# Fitting a helical minibinder to an oxidoreductase gamma subunit

This site posed the problem of covering a mixed surface, where greasy side chains lay beside exposed backbone, tyrosine hydroxyls and flexible lysines. A partner had to bury the nonpolar parts without stranding the polar ones. The target was the gamma subunit of a 2-oxoacid:acceptor oxidoreductase of the pyruvate/2-ketoisovalerate family, or possibly one domain of it.

Target sequence: MNIEIICSGFGGQGVLTTGMLMAYAFHRSGKNITWYPSYGSEMRGGTANCMVKASDSEIASPYVKNIDILVTLNEPAITKFEGQIKCGGHLFVNASLVPDDREYREDINVTKVDTEALAAEVNNPKGANIAMIGAMLKKTHILSFDAYNDAMTKYFSDKGKSAFTAKNTAALKAGYDFV

Starting binder, a three-helix protein of 74 residues: NYENFSAEELFKEFKKLLKEFIKLSKNYDDETEEKETKLLYKMYKVQEQIMKNFGYKYLLKLSKEFFKYLFEVI

All structures and outcomes below came from computation, not from experiment. Each variant was built on the best design so far, called the parent, and compared with it.

At the start, binder helix 1 lay against target M20 and Y155, and helix 2 crossed target L16, W35 and Y36. Helix 3 ran from the target loop around P62, past I33 and W35, to Y24 and H27.

## Helix 2 and the binder's loops

With E33D and Y44K in place, predicted binding stayed about level. Binder E33 had only grazed target Q13, and the shorter aspartate made no lasting contact. Binder Y44 had rested on target S38, whereas lysine hydrogen-bonded to the backbone of target Y39, and binder L18 picked up target W35. Ring packing may have been traded for a polar contact of similar worth. The parent was retained.

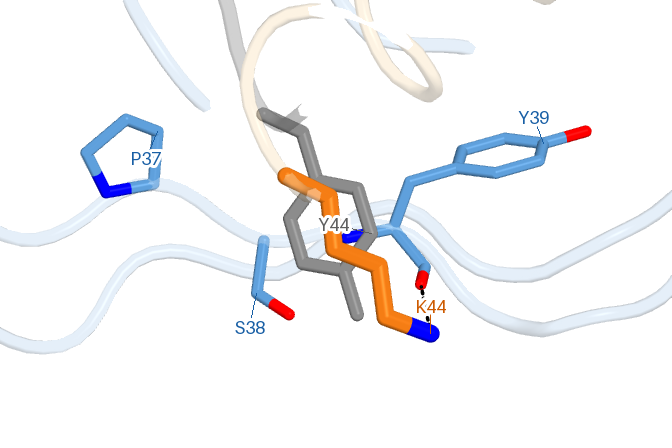
Y44K beside target P37, S38 and Y39, with the old side chain gray, the new one orange and target residues blue. Here and below, any dashes link polar atoms that lie close in one sampled model; the text counts only contacts that most of the models share.

For the Y28F and I74V variant, binding was expected to be on par with the parent's. Binder Y28 had leaned on target K126 and F164, with its backbone hydrogen-bonded to K126. Phenylalanine left the lysine and settled against target F156 and F164, suitable neighbors for a nonpolar ring. Valine at binder position 74 kept target Y155 and exchanged Y24 for K154, while binder L70 reached Y24. Neither substitution was kept.

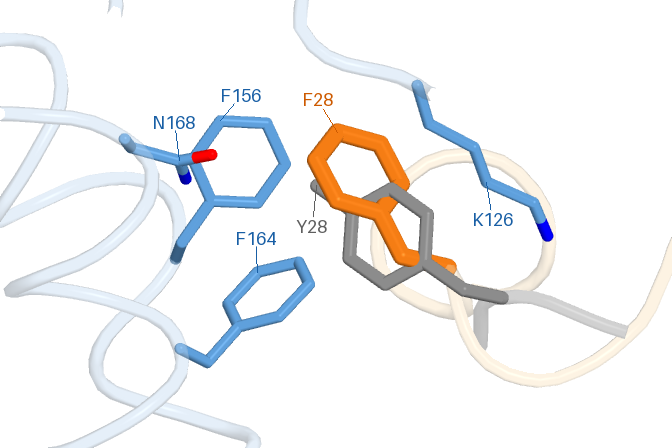
Y28F among target K126, F156, F164 and N168.

## Helix 3 along the target's strands and loop

Carrying E33D and F67Y, the binder formed a modelled interaction that roughly matched the parent's. Position 33 stayed marginal, brushing target G12 instead of Q13. Binder F67 had packed against target I33 and W35; tyrosine lay on I33 and T34 and hydrogen-bonded to the W35 backbone. Binder K26 also reached target K159. The target strand seemed able to accommodate a hydroxyl, but the parent stood.

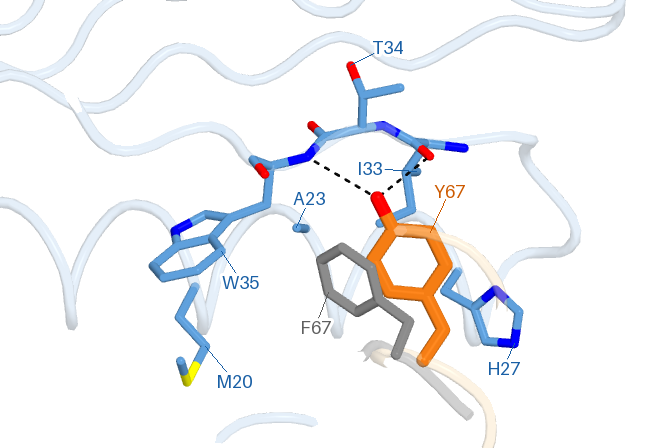
F67Y near target M20, I33, T34 and W35.

With F66W in place, predicted binding fell. Binder F66 had no persistent contact with the target, and the tryptophan variant could not be placed with confidence, so contacts offered no explanation. The larger ring may have disturbed the binder's own packing, though that was conjecture. It was discarded.

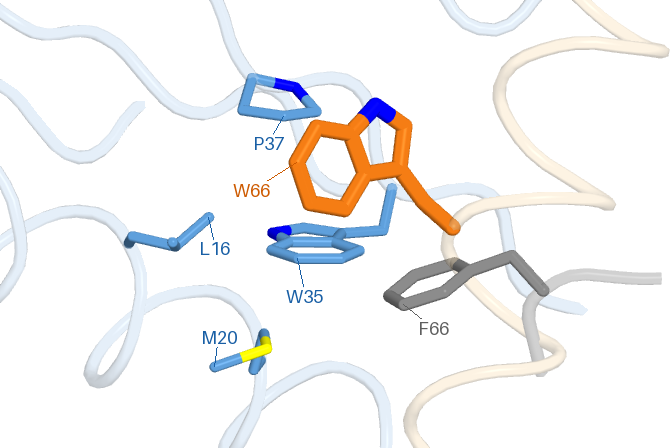
F66W with target L16, M20, W35 and P37.

For the Y56S variant, binding was expected to be stronger than the parent's. Binder Y56 had covered target P62 and Y63, while serine made no stable contact, and binder F21 gained target T17. These contacts did not readily explain the gain. Perhaps the bulky ring had kept the helices from settling against the target. Y56S was carried into the new parent.

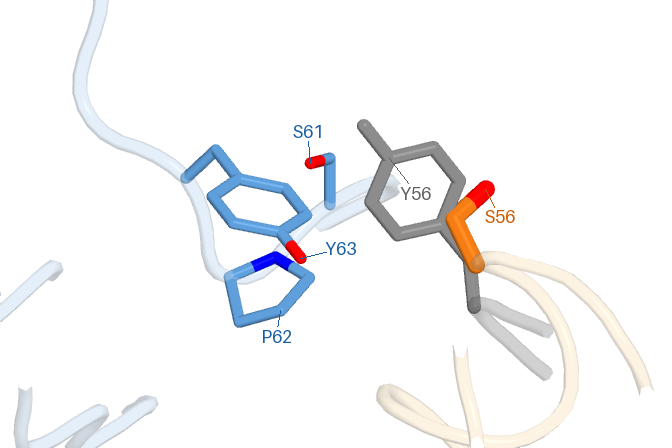
Y56S next to target S61, P62 and Y63.

## The surface around target L16 and W35

Carrying T37D and L40F, the binder formed a weaker predicted interaction than the parent. Binder position 37 only skimmed the target near G12 and Y39, before and after. Binder L40 had fitted among target L16, P37, S38, Y39 and A48, but phenylalanine lay instead against L16, M20 and W35. A salt bridge appeared between binder E34 and target R44, while binder S25 lost its hydrogen bond to target Y155 and binder F21 left target T17. The ring may have displaced helix 1, although the aspartate could have contributed. Both were dropped.

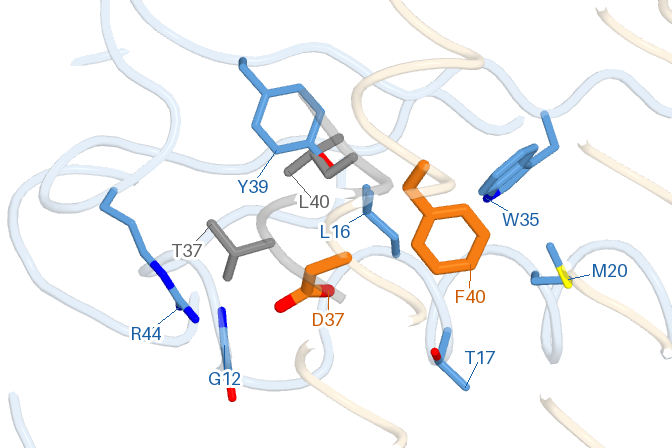
L40F and T37D amid target G12, L16, M20, W35, Y39 and R44.

With F67I in place, computed binding declined. Binder F67 had spanned target M20, I33 and W35 in this parent, and isoleucine touched only I33. Binder F66 moved onto W35, but the hydrogen bond from binder S25 to target Y155 was lost again. A short, branched side chain apparently could not cover the patch as a flat ring did, and phenylalanine stayed.

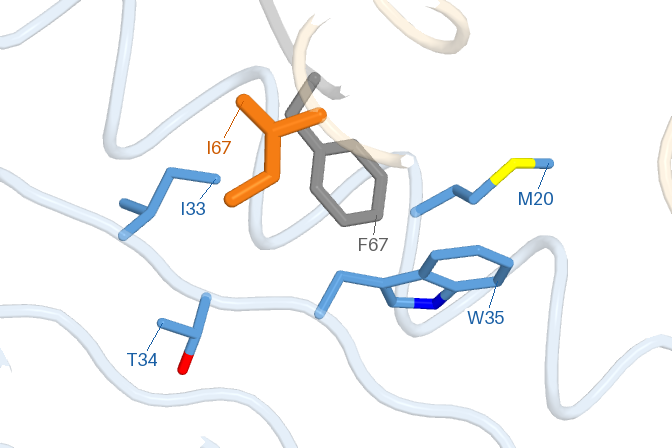
F67I against target M20, I33, T34 and W35.

For the L40A and L60M variant, we expected binding to be far stronger than the parent's. Alanine at binder position 40 retained only target L16 from the leucine's broad set of neighbors. Binder L60 had touched target I59 and A60, and methionine extended this to T34, S61 and P62. Binder Y28 also gained a hydrogen bond to the target K126 backbone. Flexible methionine plausibly followed the target loop better, and alanine may have eased crowding under helix 2, but their shares could not be separated. Both entered the parent.

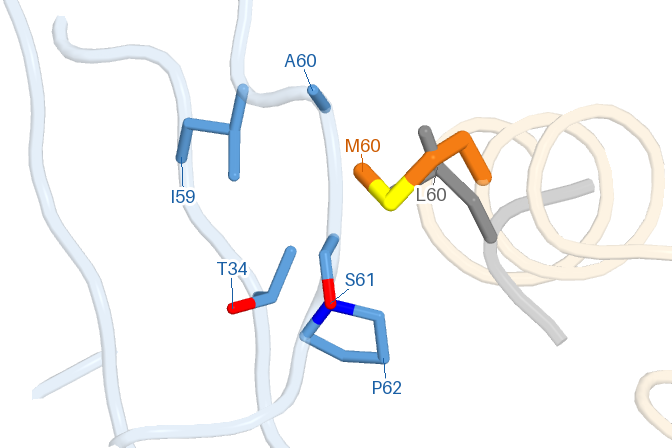
L60M along target T34, I59, A60, S61 and P62.

Carrying A40F, the binder formed a modelled interaction far weaker than the parent's. The ring added target M20 and W35 to the alanine's contact with L16. Meanwhile, binder F21 lost target L16, and binder S25 and K26 both lost target Y155, with S25 and binder E36 turning to target K159. As with the earlier phenylalanine here, the ring seemed to wedge into space that helix 1 needed. Alanine was retained.

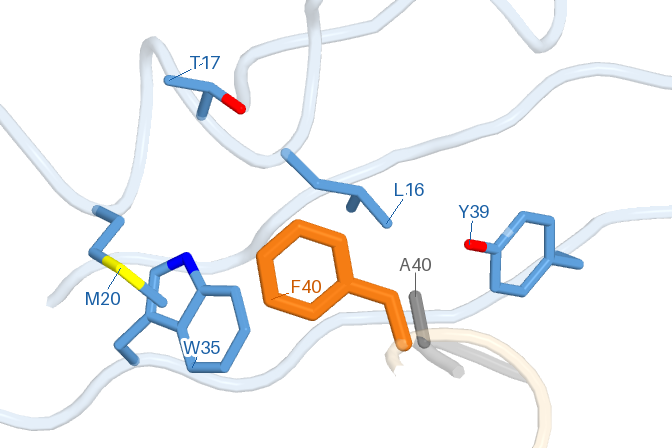
A40F near target L16, T17, M20, W35 and Y39.

## Contacts near target Y155 and Y36

With K26L and S63V in place, predicted binding fell sharply. Binder K26 had rested on target Y155, and leucine also reached F156, K159 and K161. Binder S63 had hydrogen-bonded to the target I33 backbone, whereas valine merely packed against target T34. Binder Y28 lost its bond to the target K126 backbone, and binder I74 left target K154. Either replacement of a polar side chain could have been responsible, and neither was adopted.

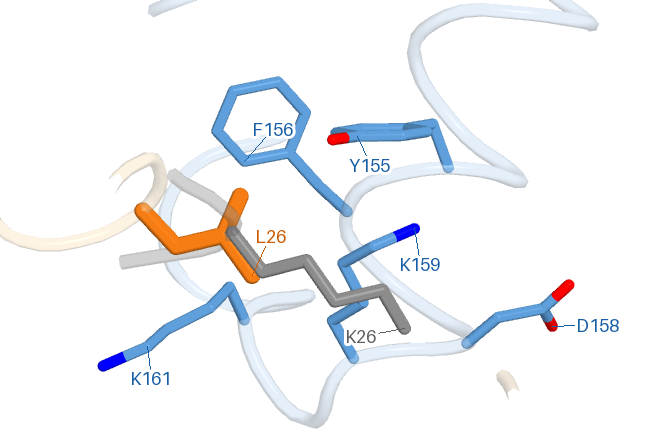
K26L beside target Y155, F156, K159 and K161.

For the A40Y and F67L variant, binding was expected to be much weaker than the parent's. Tyrosine at binder position 40 reached beyond target L16 to P37, S38, Y39 and A48, and hydrogen-bonded to the backbones of S38 and N49. Leucine at binder position 67 kept target I33 but lost W35, and binder Y44 left target P37. Both substitutions resembled earlier unfavorable ones, a ring at 40 and an aliphatic residue at 67, so both may have contributed. The parent was unchanged.

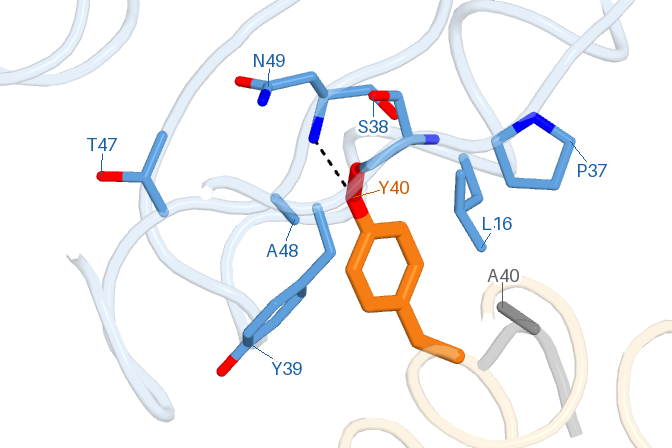
A40Y among target L16, P37, S38, Y39, A48 and N49.

Carrying F67Y alone, the binder formed a predicted interaction about equal to the parent's. Tyrosine preserved the phenylalanine's packing on target I33 and W35, added M20, and again hydrogen-bonded to the W35 backbone. Binder Y44 and M51 gained target Y36, while binder A40 lost target L16. The ring appeared to be what mattered, with the hydroxyl's bond perhaps only repaying the cost of removing it from water. F67 remained.

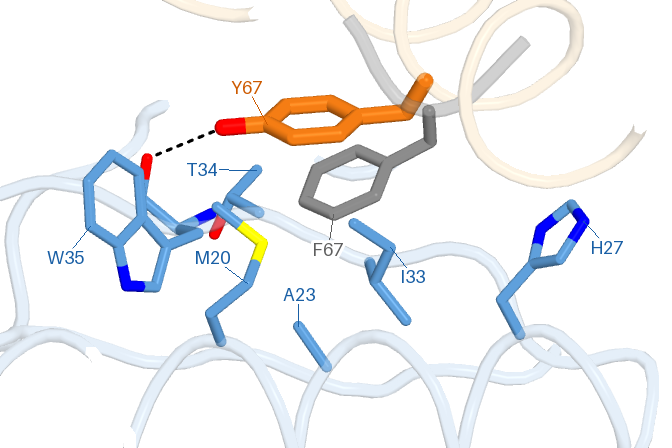
F67Y against target M20, I33, T34 and W35.

With Y41V and Q47F in place, computed binding dropped steeply. Binder Y41 had packed on target Y39, and valine touched target M43 instead. Phenylalanine at binder position 47 kept the glutamine's contact with target Y36 and added P62. Binder Y44, however, lost both target P37 and Y39, which suggested that helix 2 had shifted. The cause could not be assigned to either substitution, and both were set aside.

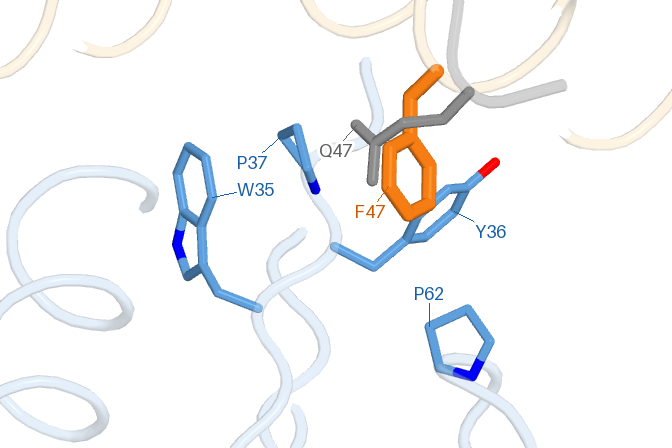
Q47F near target W35, Y36, P37 and P62.

For the K26Y variant, we expected weaker binding than the parent's. Tyrosine kept the lysine's contact with target Y155, added K159 and K161, and hydrogen-bonded to K161 through its own backbone. Binder Y28 came away from target F156. Like leucine before it, tyrosine spread toward the target's lysines, where extra packing on mobile, solvated side chains was probably worth little. K26 was kept.

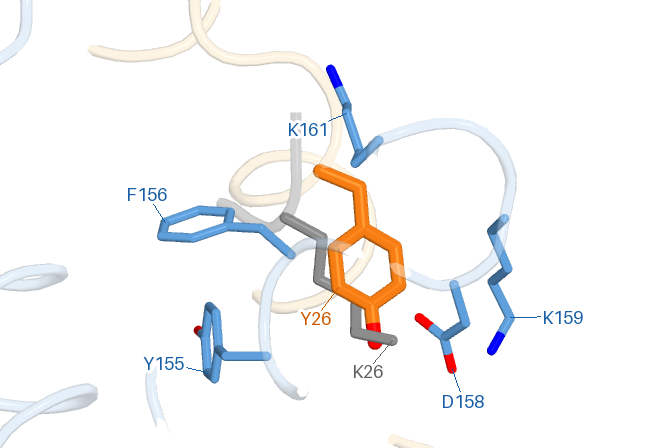
K26Y beside target Y155, F156, K159 and K161.

## The target's strand, glycine-rich loop and M20 helix

Carrying S63Y, the binder formed a modelled interaction comparable to the parent's. The serine's hydrogen bond to the target I33 backbone gave way to one with the W35 backbone, and the ring packed on target T34 and W35. Binder K68 gained target H27, but binder Y28 lost its hold on target K126, F156 and F164. Local gains may have been offset by those distant losses. The parent stood.

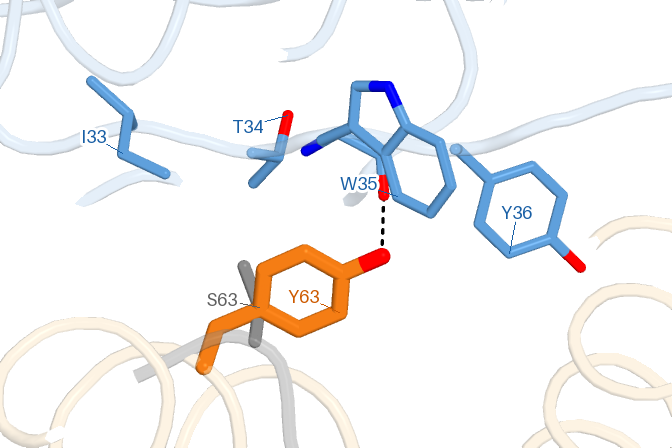
S63Y along target I33, T34, W35 and Y36.

With E33V in place, predicted binding held about steady. Binder E33 had only brushed target G11, G12 and Q13, and valine packed on G12. Binder K68 again reached target H27, and the binder Y28 backbone lost its bond to target K126. Together with the aspartate variants, this suggested a peripheral position with little preference. The substitution was not carried forward.

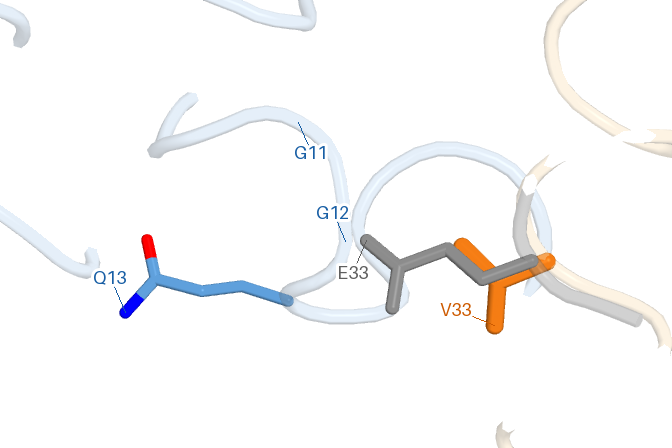
E33V next to target G11, G12 and Q13.

For the L70E variant, binding was expected to be far stronger than the parent's. Binder L70 had made only glancing contact with target M20, and glutamate had no steady partner on the target. Binder Y44 gained target Y36 and binder K68 gained target H27, while binder L59 left target Y36 and P62. These shifts did not explain so large an effect. A solvent-facing glutamate may have favored a better seating of helix 3. L70E was adopted.

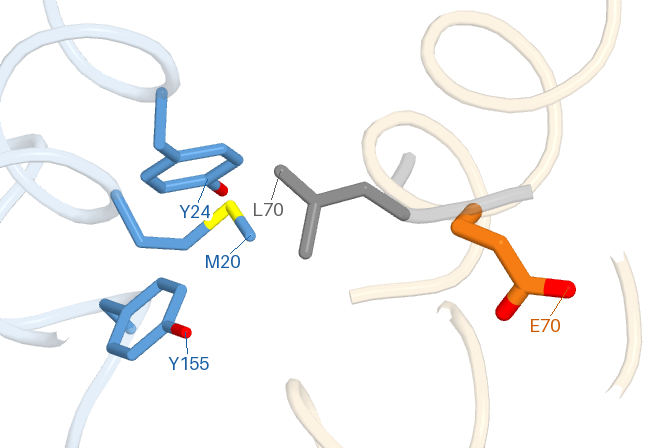
L70E near target M20, Y24 and Y155.

## What the site asked of a binder

The best design overall carried L40A, Y56S, L60M and L70E. Its interface was modelled with confidence, and its predicted binding was far stronger than that of the starting design.

Final sequence: NYENFSAEELFKEFKKLLKEFIKLSKNYDDETEEKETKLAYKMYKVQEQIMKNFGSKYLMKLSKEFFKYEFEVI

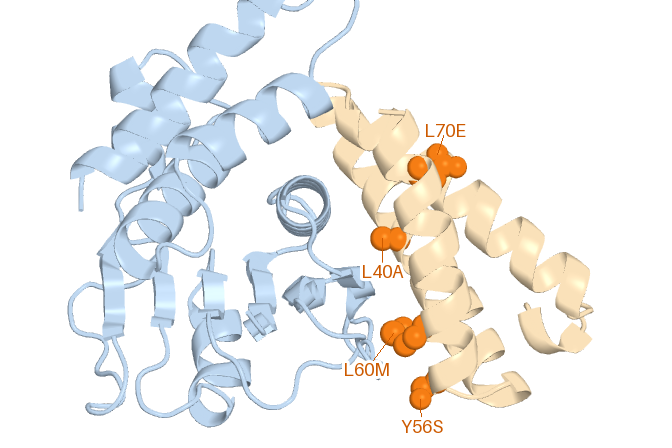
The final complex, with the target pale blue, the binder pale orange and the side chains that differ from the start as orange spheres.

The predictions favored an aromatic ring, phenylalanine or tyrosine, at binder position 67 over target M20, I33 and W35. They favored alanine at binder position 40 against target L16, together with methionine at 60 along target I59 to P62. Serine at binder position 56 and glutamate at 70 were preferred to the larger or greasier originals, although neither steadily touched the target.

In the final model, binder F21 and F71 flanked target M20, binder I22, S25, K26 and I74 surrounded target Y155, and binder Y28 rested on target F156 and F164. Binder Y41 and Y44 covered target Y39, with Y44 and Q47 on target Y36. Binder E48 hydrogen-bonded to target Y36 and Y63, and binder K64 formed a salt bridge with target E58. Most of these positions were never varied alone, so their importance was inferred from the structure.

The predictions argued against rings at binder position 40, branched aliphatic residues at 67, tyrosine and possibly leucine in place of K26, and tryptophan at 66. Binder position 33 was tolerant, and position 63 accepted tyrosine as well as serine. Added contacts at a substituted residue were a poor guide to predicted binding, which seemed to depend more on how all three helices sat on the target.